Interviewer: The bacterial toxin HigB-2 presents helices and strands where oily side chains lie beside both acids and bases. How does a nanobody cover such mixed chemistry?

The target is: MIFIETSVFTREIKDLLPDEEYRMLQTAMMFRPDAGDIIRGGGGLRKIRWTLPGRGKRGALRVIYYWDPPETIYMLLPYKKTDQDDLTPEQLKFLRNMVKEWLI

The starting nanobody is: QWQLVESGGGLVQAGGSLRLSCTASGFTLIDDAVAWYRQTAGNEREWVAFILEMGQAYYAKSVKGRFTISRDNAKNTVYLQMNSLKPEDTAVYYCATVRNLTSGVWRTHWGQGTPVTVSS

Predicted structure:
């Protein structure tokens, strides 16, 4: 299993999760790469909700990713629930187009 | 010799219970995440539950409230307690762990499986 990160994801995740907790997120996604909800109109983009027990609302994270079975997970954008609920139409279009270019 | 070995499978009546064990040989599970999967003939493996390194447990919707995953680090073992078993729980049950090979690259290690049959 290979995790491929956008430059935006790599930069943002450092501010959102300690390295150990990010490794736990990767582990959870290894076990269930299809766990995230499919985003309507997202061309296969998924959103996973991530919170470790004991973290409460402050630990609530959203990760936008693309599952390319059987071996690749594209990590596209992380954000806090407190900052944003859903992707904007502009964000969705941008991420969908980026993934489309990578899969070709 | 690095191995995961499942045990505790067998034949049980509907409504019964079984406790599966996943024991590591040649390495320790203390700092590892472990998952249980199950597979019926002709189908892909279905995720059942996993437990993270620090004891956080997660369950598939179909088993939540009936199955409990736990860890005993002193015995180098992860358990799956299966209660209120149904005929649809009939499958070969596998445990798995994951290893980081290098940045962003992970490998899954599987056990051999233990068969579970739930009769009606």
């Amino acid at each position: 299993m290979i995790f491929i990160e956008t430059s935006v994801f790599t930069r943002e995740i450092k501010d959102l999760l300690p390295d150990e907790e990010y490794r736990m997120l990767q582990t959870a996604m290894m076990f269930r790469p299809d766990a995230g909800d499919i985003i309507r109109g997202g061309g296969g983009l998924r959103k996973i909700r991530w919170t470790l027990p004991g973290r409460g609302k402050r630990g609530a994270l959203r990760v936008i990713y693309y599952w390319d079975p059987p071996e690749t997970i594209y990590m596209l954008l992380p954000y806090k629930k407190t900052d944003q609920d859903d992707l904007t139409p502009e964000q969705l279009k941008f991420l969908r187009n980026m993934v489309k270019e990578w899969l070709i | 010799q690095w191995q995961l070995v499942e045990s505790g499978g067998g034949l049980v009546q509907a409504g019964g219970s079984l406790r599966l064990s996943c024991t590591a040989s040649g390495f320790t599970l203390i700092d590892d995440a472990v998952a249980w999967y199950r597979q019926t003939a002709g189908n892909e493996r279905e995720w059942v539950a996993f437990i993270l390194e620090m004891g956080q447990a997660y369950y598939a919707k179909s088993v939540k409230g009936r199955f409990t995953i736990s860890r005993d680090n002193a015995k180098n073992t992860v358990y799956l307690q299966m209660n209120s078993l149904k005929p649809e729980d009939t499958a070969v049950y596998y445990c798995a762990t994951v290893r980081n090979l290098t940045s962003g690259v992970w490998r899954t290690h599987w056990g051999q499986g233990t068969p579970v049959t739930v009769s009606s």

Designer: We can compare variants with the parent sequence, meaning the best design so far. Structures and outcomes here are all computed, with no assay behind them. Numbering is sequential along each chain, not an antibody scheme.

Interviewer: Take A33R with A35V in the binder's CDR1. Both alanines touch target Phe31, and Ala33 also meets Thr27. Is the pair expected to enhance or reduce affinity?

Designer: It is expected to do neither, so the parent stays. Binder Val35 touches target Thr27, while Arg33 lies against target Arg23, where repulsion may offset the packing.

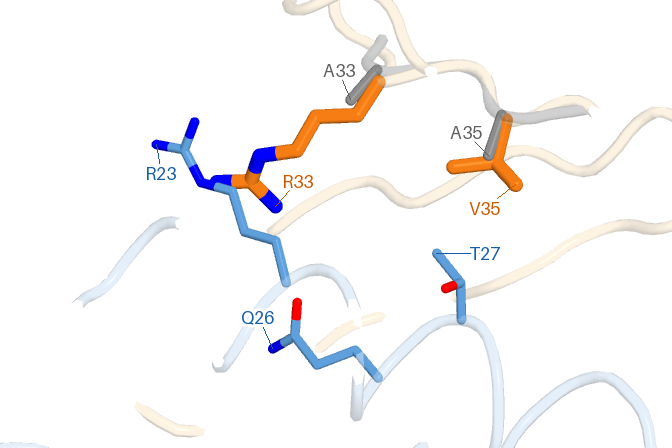
A33R and A35V near target Arg23, Gln26 and Thr27, with the old binder overlaid on the new pose, old side chains gray, new ones orange and target residues blue. Only one of the repeated predictions is pictured each time, with dashes for its possible hydrogen bonds; only those that persist from model to model count as bonds in the text.

Interviewer: A33Y replaces that same Ala33, and G104W replaces a glycine whose backbone hydrogen-bonds to target Phe3. True or false: variant and parent bind about equally?

Designer: False; predicted binding is worse. No reliable pose emerges, so the contacts cannot say which bulky substitution is responsible.

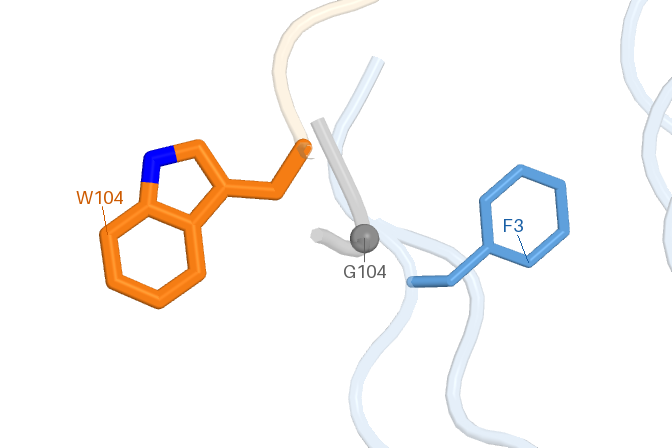
G104W beside target Phe3, overlaid on the parent's pose.

Interviewer: Now A33W comes with M54W, replacing a CDR2 methionine that rests on target Met24. A stronger or weaker candidate?

Designer: Weaker, the prediction suggests. The binder's placement is uncertain; crowding by either tryptophan is possible.

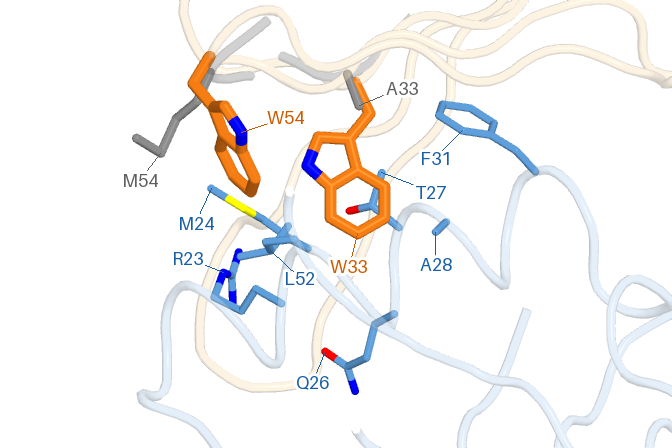
A33W and M54W overlaid on the parent's pose, near target Met24, Thr27 and Phe31.

Interviewer: N100R replaces a CDR3 asparagine that just grazes target Arg23. Is binding enhanced?

Designer: Yes, greatly enhanced in the prediction, and this becomes the parent sequence. Arg100 lies along target Arg23 despite their like charges. Binder Val105 gains contact with target Ile2, and binder Trp106 with Met1 and Thr27, so better seating of the loop may explain it.

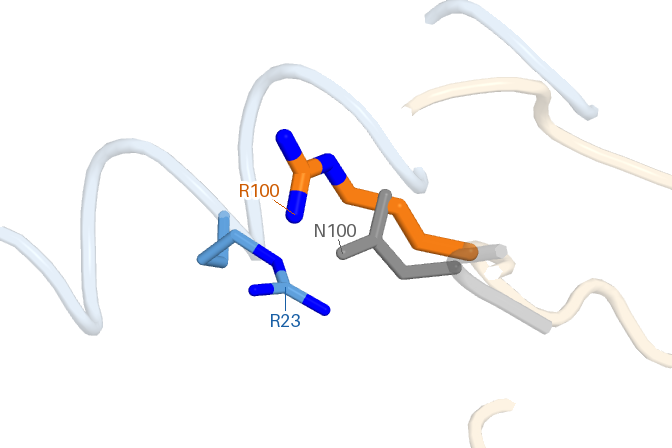
N100R beside target Arg23.

Interviewer: L52Y changes a CDR2 leucine touching target Met24, Thr27 and Trp50. Should it raise or lower affinity?

Designer: It is expected to lower it sharply. Without a dependable pose, I can only suggest that the ring fits poorly in this parent.

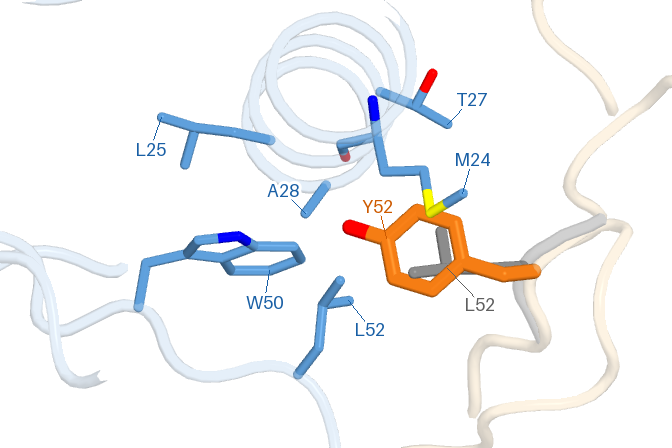
L52Y overlaid on the parent's pose, near target Met24, Thr27 and Trp50.

Interviewer: F50I removes a CDR2 ring that sits against target Ala28 and Phe31. Is it true that binding stays about equal?

Designer: No, modelled binding is far worse, with no trustworthy pose. Branched isoleucine probably cannot replace the ring's broad, flat surface.

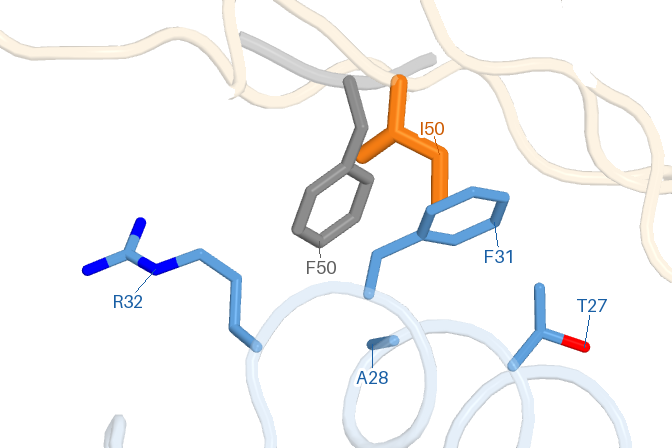
F50I near target Thr27, Ala28, Phe31 and Arg32.

Interviewer: S103R replaces a CDR3 serine with no consistent target contact. Would that be stronger or weaker?

Designer: Stronger, by prediction, and it joins N100R in the parent. Arg103 forms salt bridges with target Glu5 and Asp19, leans on Tyr22 and makes a backbone hydrogen bond to Gln26. Binder Arg100 now engages target Asp19 and Gln26, and binder Glu53 pairs with target Arg23. This network apparently outweighs the packing lost by binder Leu52 on target Met24 and Trp50, and by binder Tyr58 on Trp50.

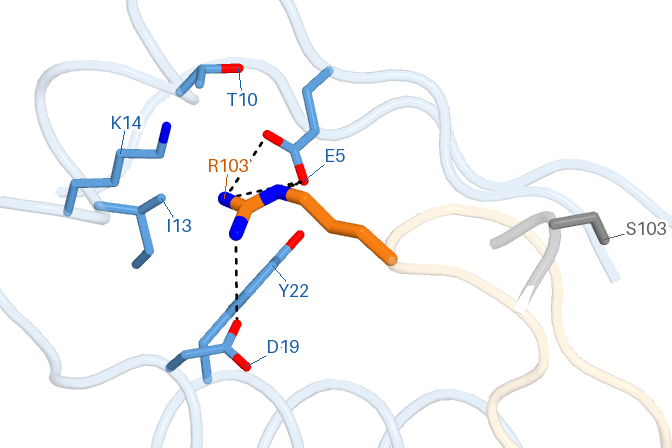
S103R near target Glu5, Asp19 and Tyr22, with the old binder overlaid on the new pose.

Interviewer: R100Q swaps out the arginine contacting target Asp19, Arg23 and Gln26. Does that enhance binding?

Designer: No, predicted binding is diminished. Glutamine only brushes target Arg23 and Gln26. Binder Arg103 also loses Asp19 and Tyr22, and binder Glu53 loses its salt bridge, suggesting these contacts depend on one another.

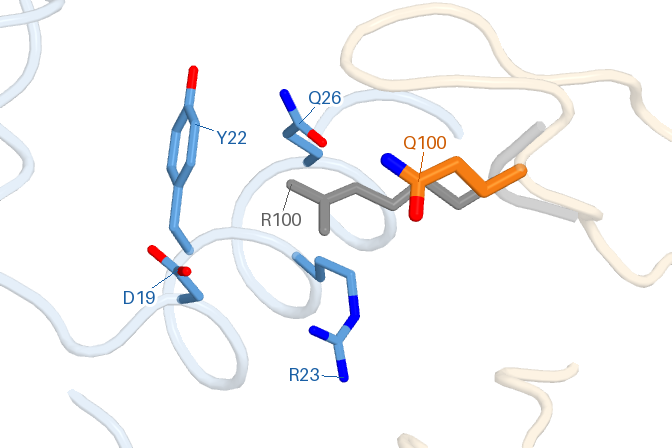
R100Q near target Asp19, Tyr22, Arg23 and Gln26.

Interviewer: V34Y enlarges a CDR1 valine that scarcely reaches target Phe31. Enhancing or reducing?

Designer: Expected to be neither, and the parent keeps valine. Tyrosine hardly touches Phe31 either, so this side chain probably contributes little to the interface.

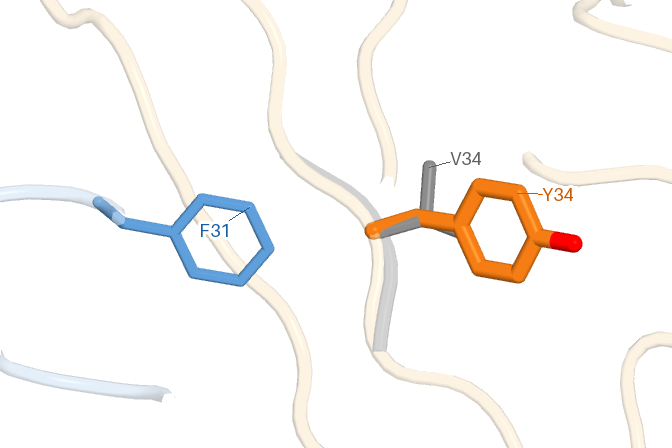
V34Y near target Phe31.

Interviewer: R103I replaces the arginine bridging target Glu5 and Asp19. Suppose I claim it binds about as well as the parent.

Designer: False; computed binding is far worse. Isoleucine finds no lasting contact, and binder Arg100 and Glu53 lose their salt bridges too. The acidic patch seems to need length and positive charge.

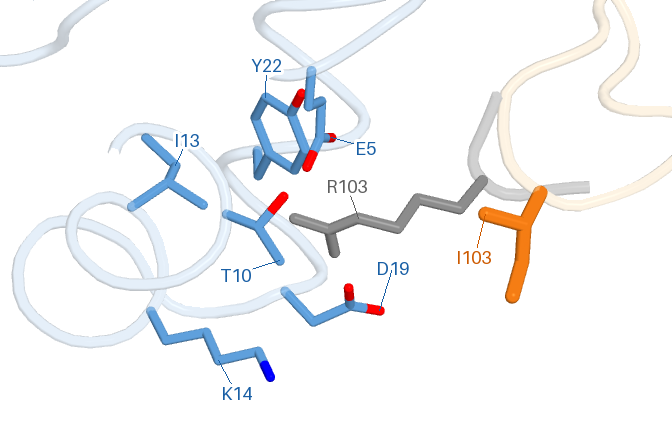
R103I near target Glu5, Asp19 and Tyr22.

Interviewer: V98R replaces a CDR3 valine against target Met30 and Phe31, while R100T removes a partner of target Asp19. Stronger or weaker?

Designer: Much weaker, as modelled, and without a credible pose. Burying a charge or losing a salt bridge could each hurt; this variant cannot separate them.

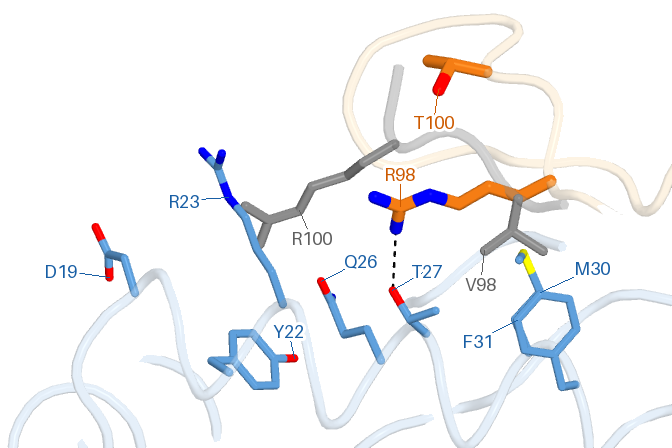
V98R and R100T near target Asp19, Arg23, Met30 and Phe31.

Interviewer: Consider L52Y with Q56L. Binder Leu52 now only skims target Thr27, and Gln56 has no steady partner. Is binding enhanced?

Designer: Yes, in the prediction, and both enter the parent. Tyr52 hydrogen-bonds to the backbone of target Met24 and covers Met24 and Thr27, while Leu56 meets target Pro53. L52Y alone fares badly in the earlier parent, so either Leu56 or the contact changes accompanying S103R may accommodate the ring. Neither mutation earns sole credit.

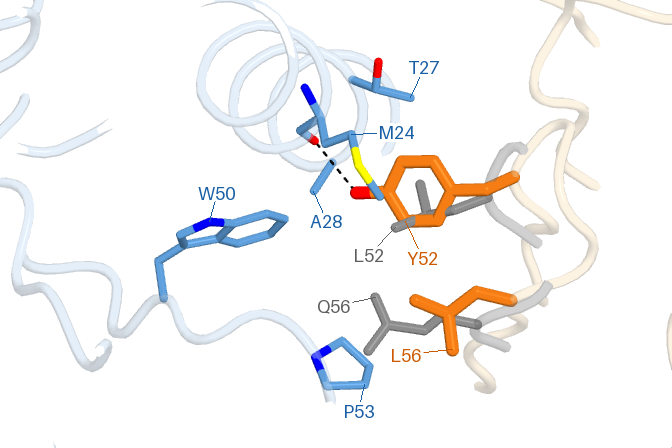
L52Y and Q56L near target Met24, Thr27, Trp50 and Pro53.

Interviewer: R100M puts a long, neutral chain where arginine contacts target Asp19, Arg23 and Gln26. Is affinity expected to rise or fall?

Designer: To fall steeply. Methionine still touches Arg23, but both salt bridges to target Asp19 disappear, as does binder Glu53's. Packing alone seems insufficient.

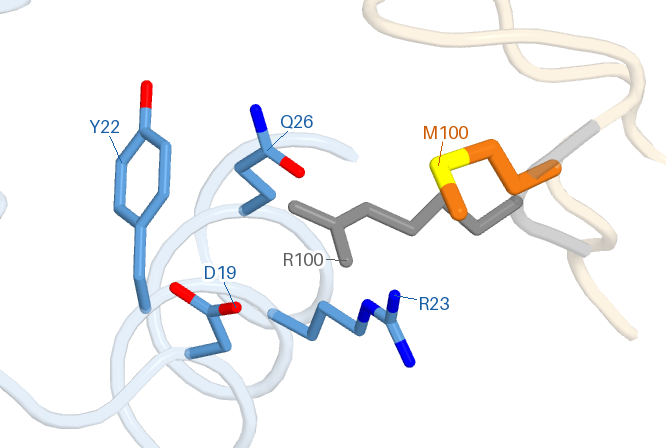
R100M near target Asp19, Arg23 and Gln26.

Interviewer: V98L adds one carbon to the valine against target Met30 and Phe31. About equal binding, true or false?

Designer: False; it is predicted to bind far worse. The pose changes, with Leu98 meeting target Phe3 and Gln26 instead. The original space may be too tight for leucine.

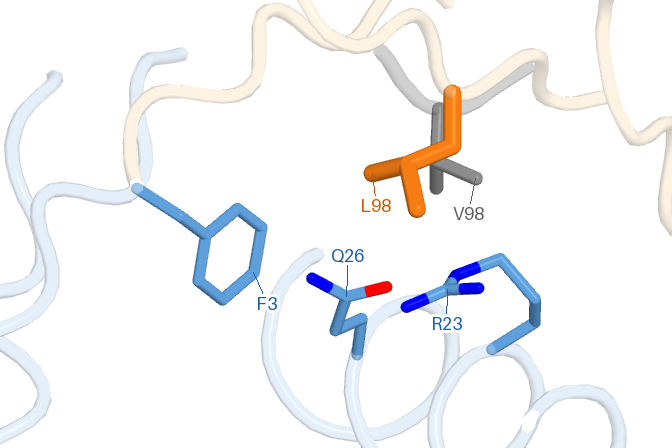
V98L near target Phe3, Arg23 and Gln26, with the old binder overlaid on the new pose.

Interviewer: R100Q again removes a salt bridge to target Asp19, now in the parent carrying Tyr52 and Leu56. A stronger or weaker candidate here?

Designer: Weaker, according to the prediction. Gln100 rests on target Arg23 and binder Trp106 gains a hydrogen bond to Gln26, but binder Arg103 loses its bonds to Asp19 and Gln26. A neutral amide apparently cannot sustain the network.

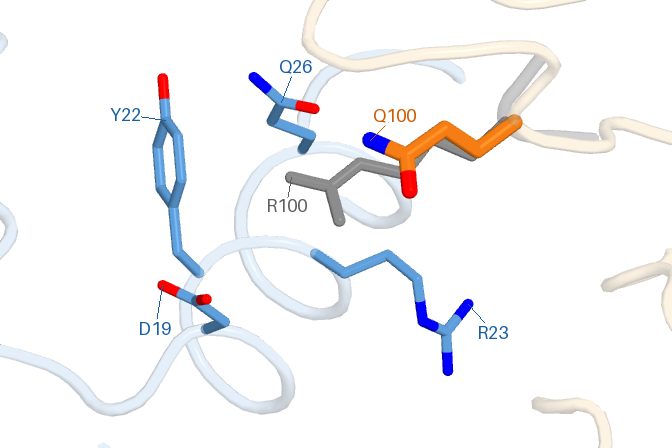
R100Q beside target Asp19, Arg23 and Gln26.

Interviewer: R100L trades that same bridging arginine for a branched hydrophobe. Is binding enhanced?

Designer: No, modelled binding is diminished. Leucine barely reaches target Arg23, binder Arg103 loses Asp19 and Tyr22, and binder Glu53 loses its salt bridge. Missing charge is again the likely cause, though the contacts don't explain why methionine costs more.

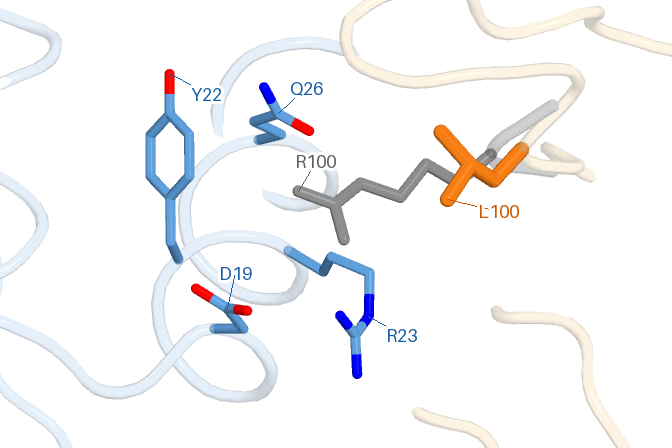
R100L near target Asp19, Arg23 and Gln26.

Interviewer: Which design ranks highest overall?

Designer: The one carrying L52Y, Q56L, N100R and S103R, predicted to bind far better than the start, with a confidently modelled interface.

Its sequence is: QWQLVESGGGLVQAGGSLRLSCTASGFTLIDDAVAWYRQTAGNEREWVAFIYEMGLAYYAKSVKGRFTISRDNAKNTVYLQMNSLKPEDTAVYYCATVRRLTRGVWRTHWGQGTPVTVSS

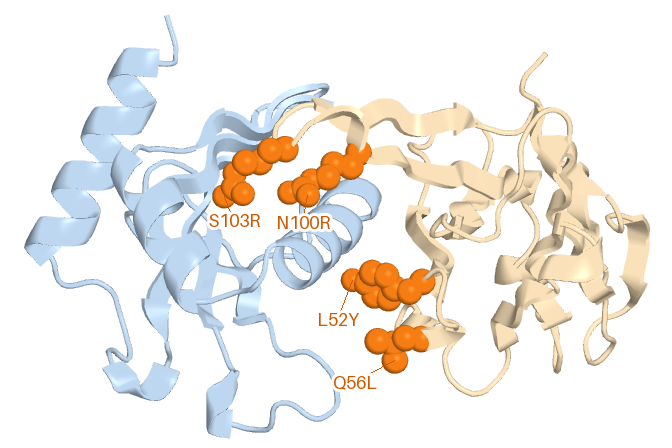
The whole final complex, with the target pale blue, the binder pale orange and side chains differing from the start as orange spheres.

Interviewer: So what does this target want from a binder?

Designer: The predictions favor arginines at binder positions 100 and 103, sharing target Asp19, with Arg103 also reaching Glu5 and binder Glu53 answering target Arg23. Around target Phe31, they favor the binder's aromatic Phe50 and compact Val98. Binder Tyr52 and Leu56 are favored together, against target Met24 and Pro53, with the arginines in place. Binder Gly104 and Trp106 hold the target's first strand through backbone hydrogen bonds.

The predictions argue against neutral replacements for either arginine, larger side chains at 98 and losing the ring at 50. They also disfavor a bulky aromatic at 33 combined with tryptophan at 54 or 104.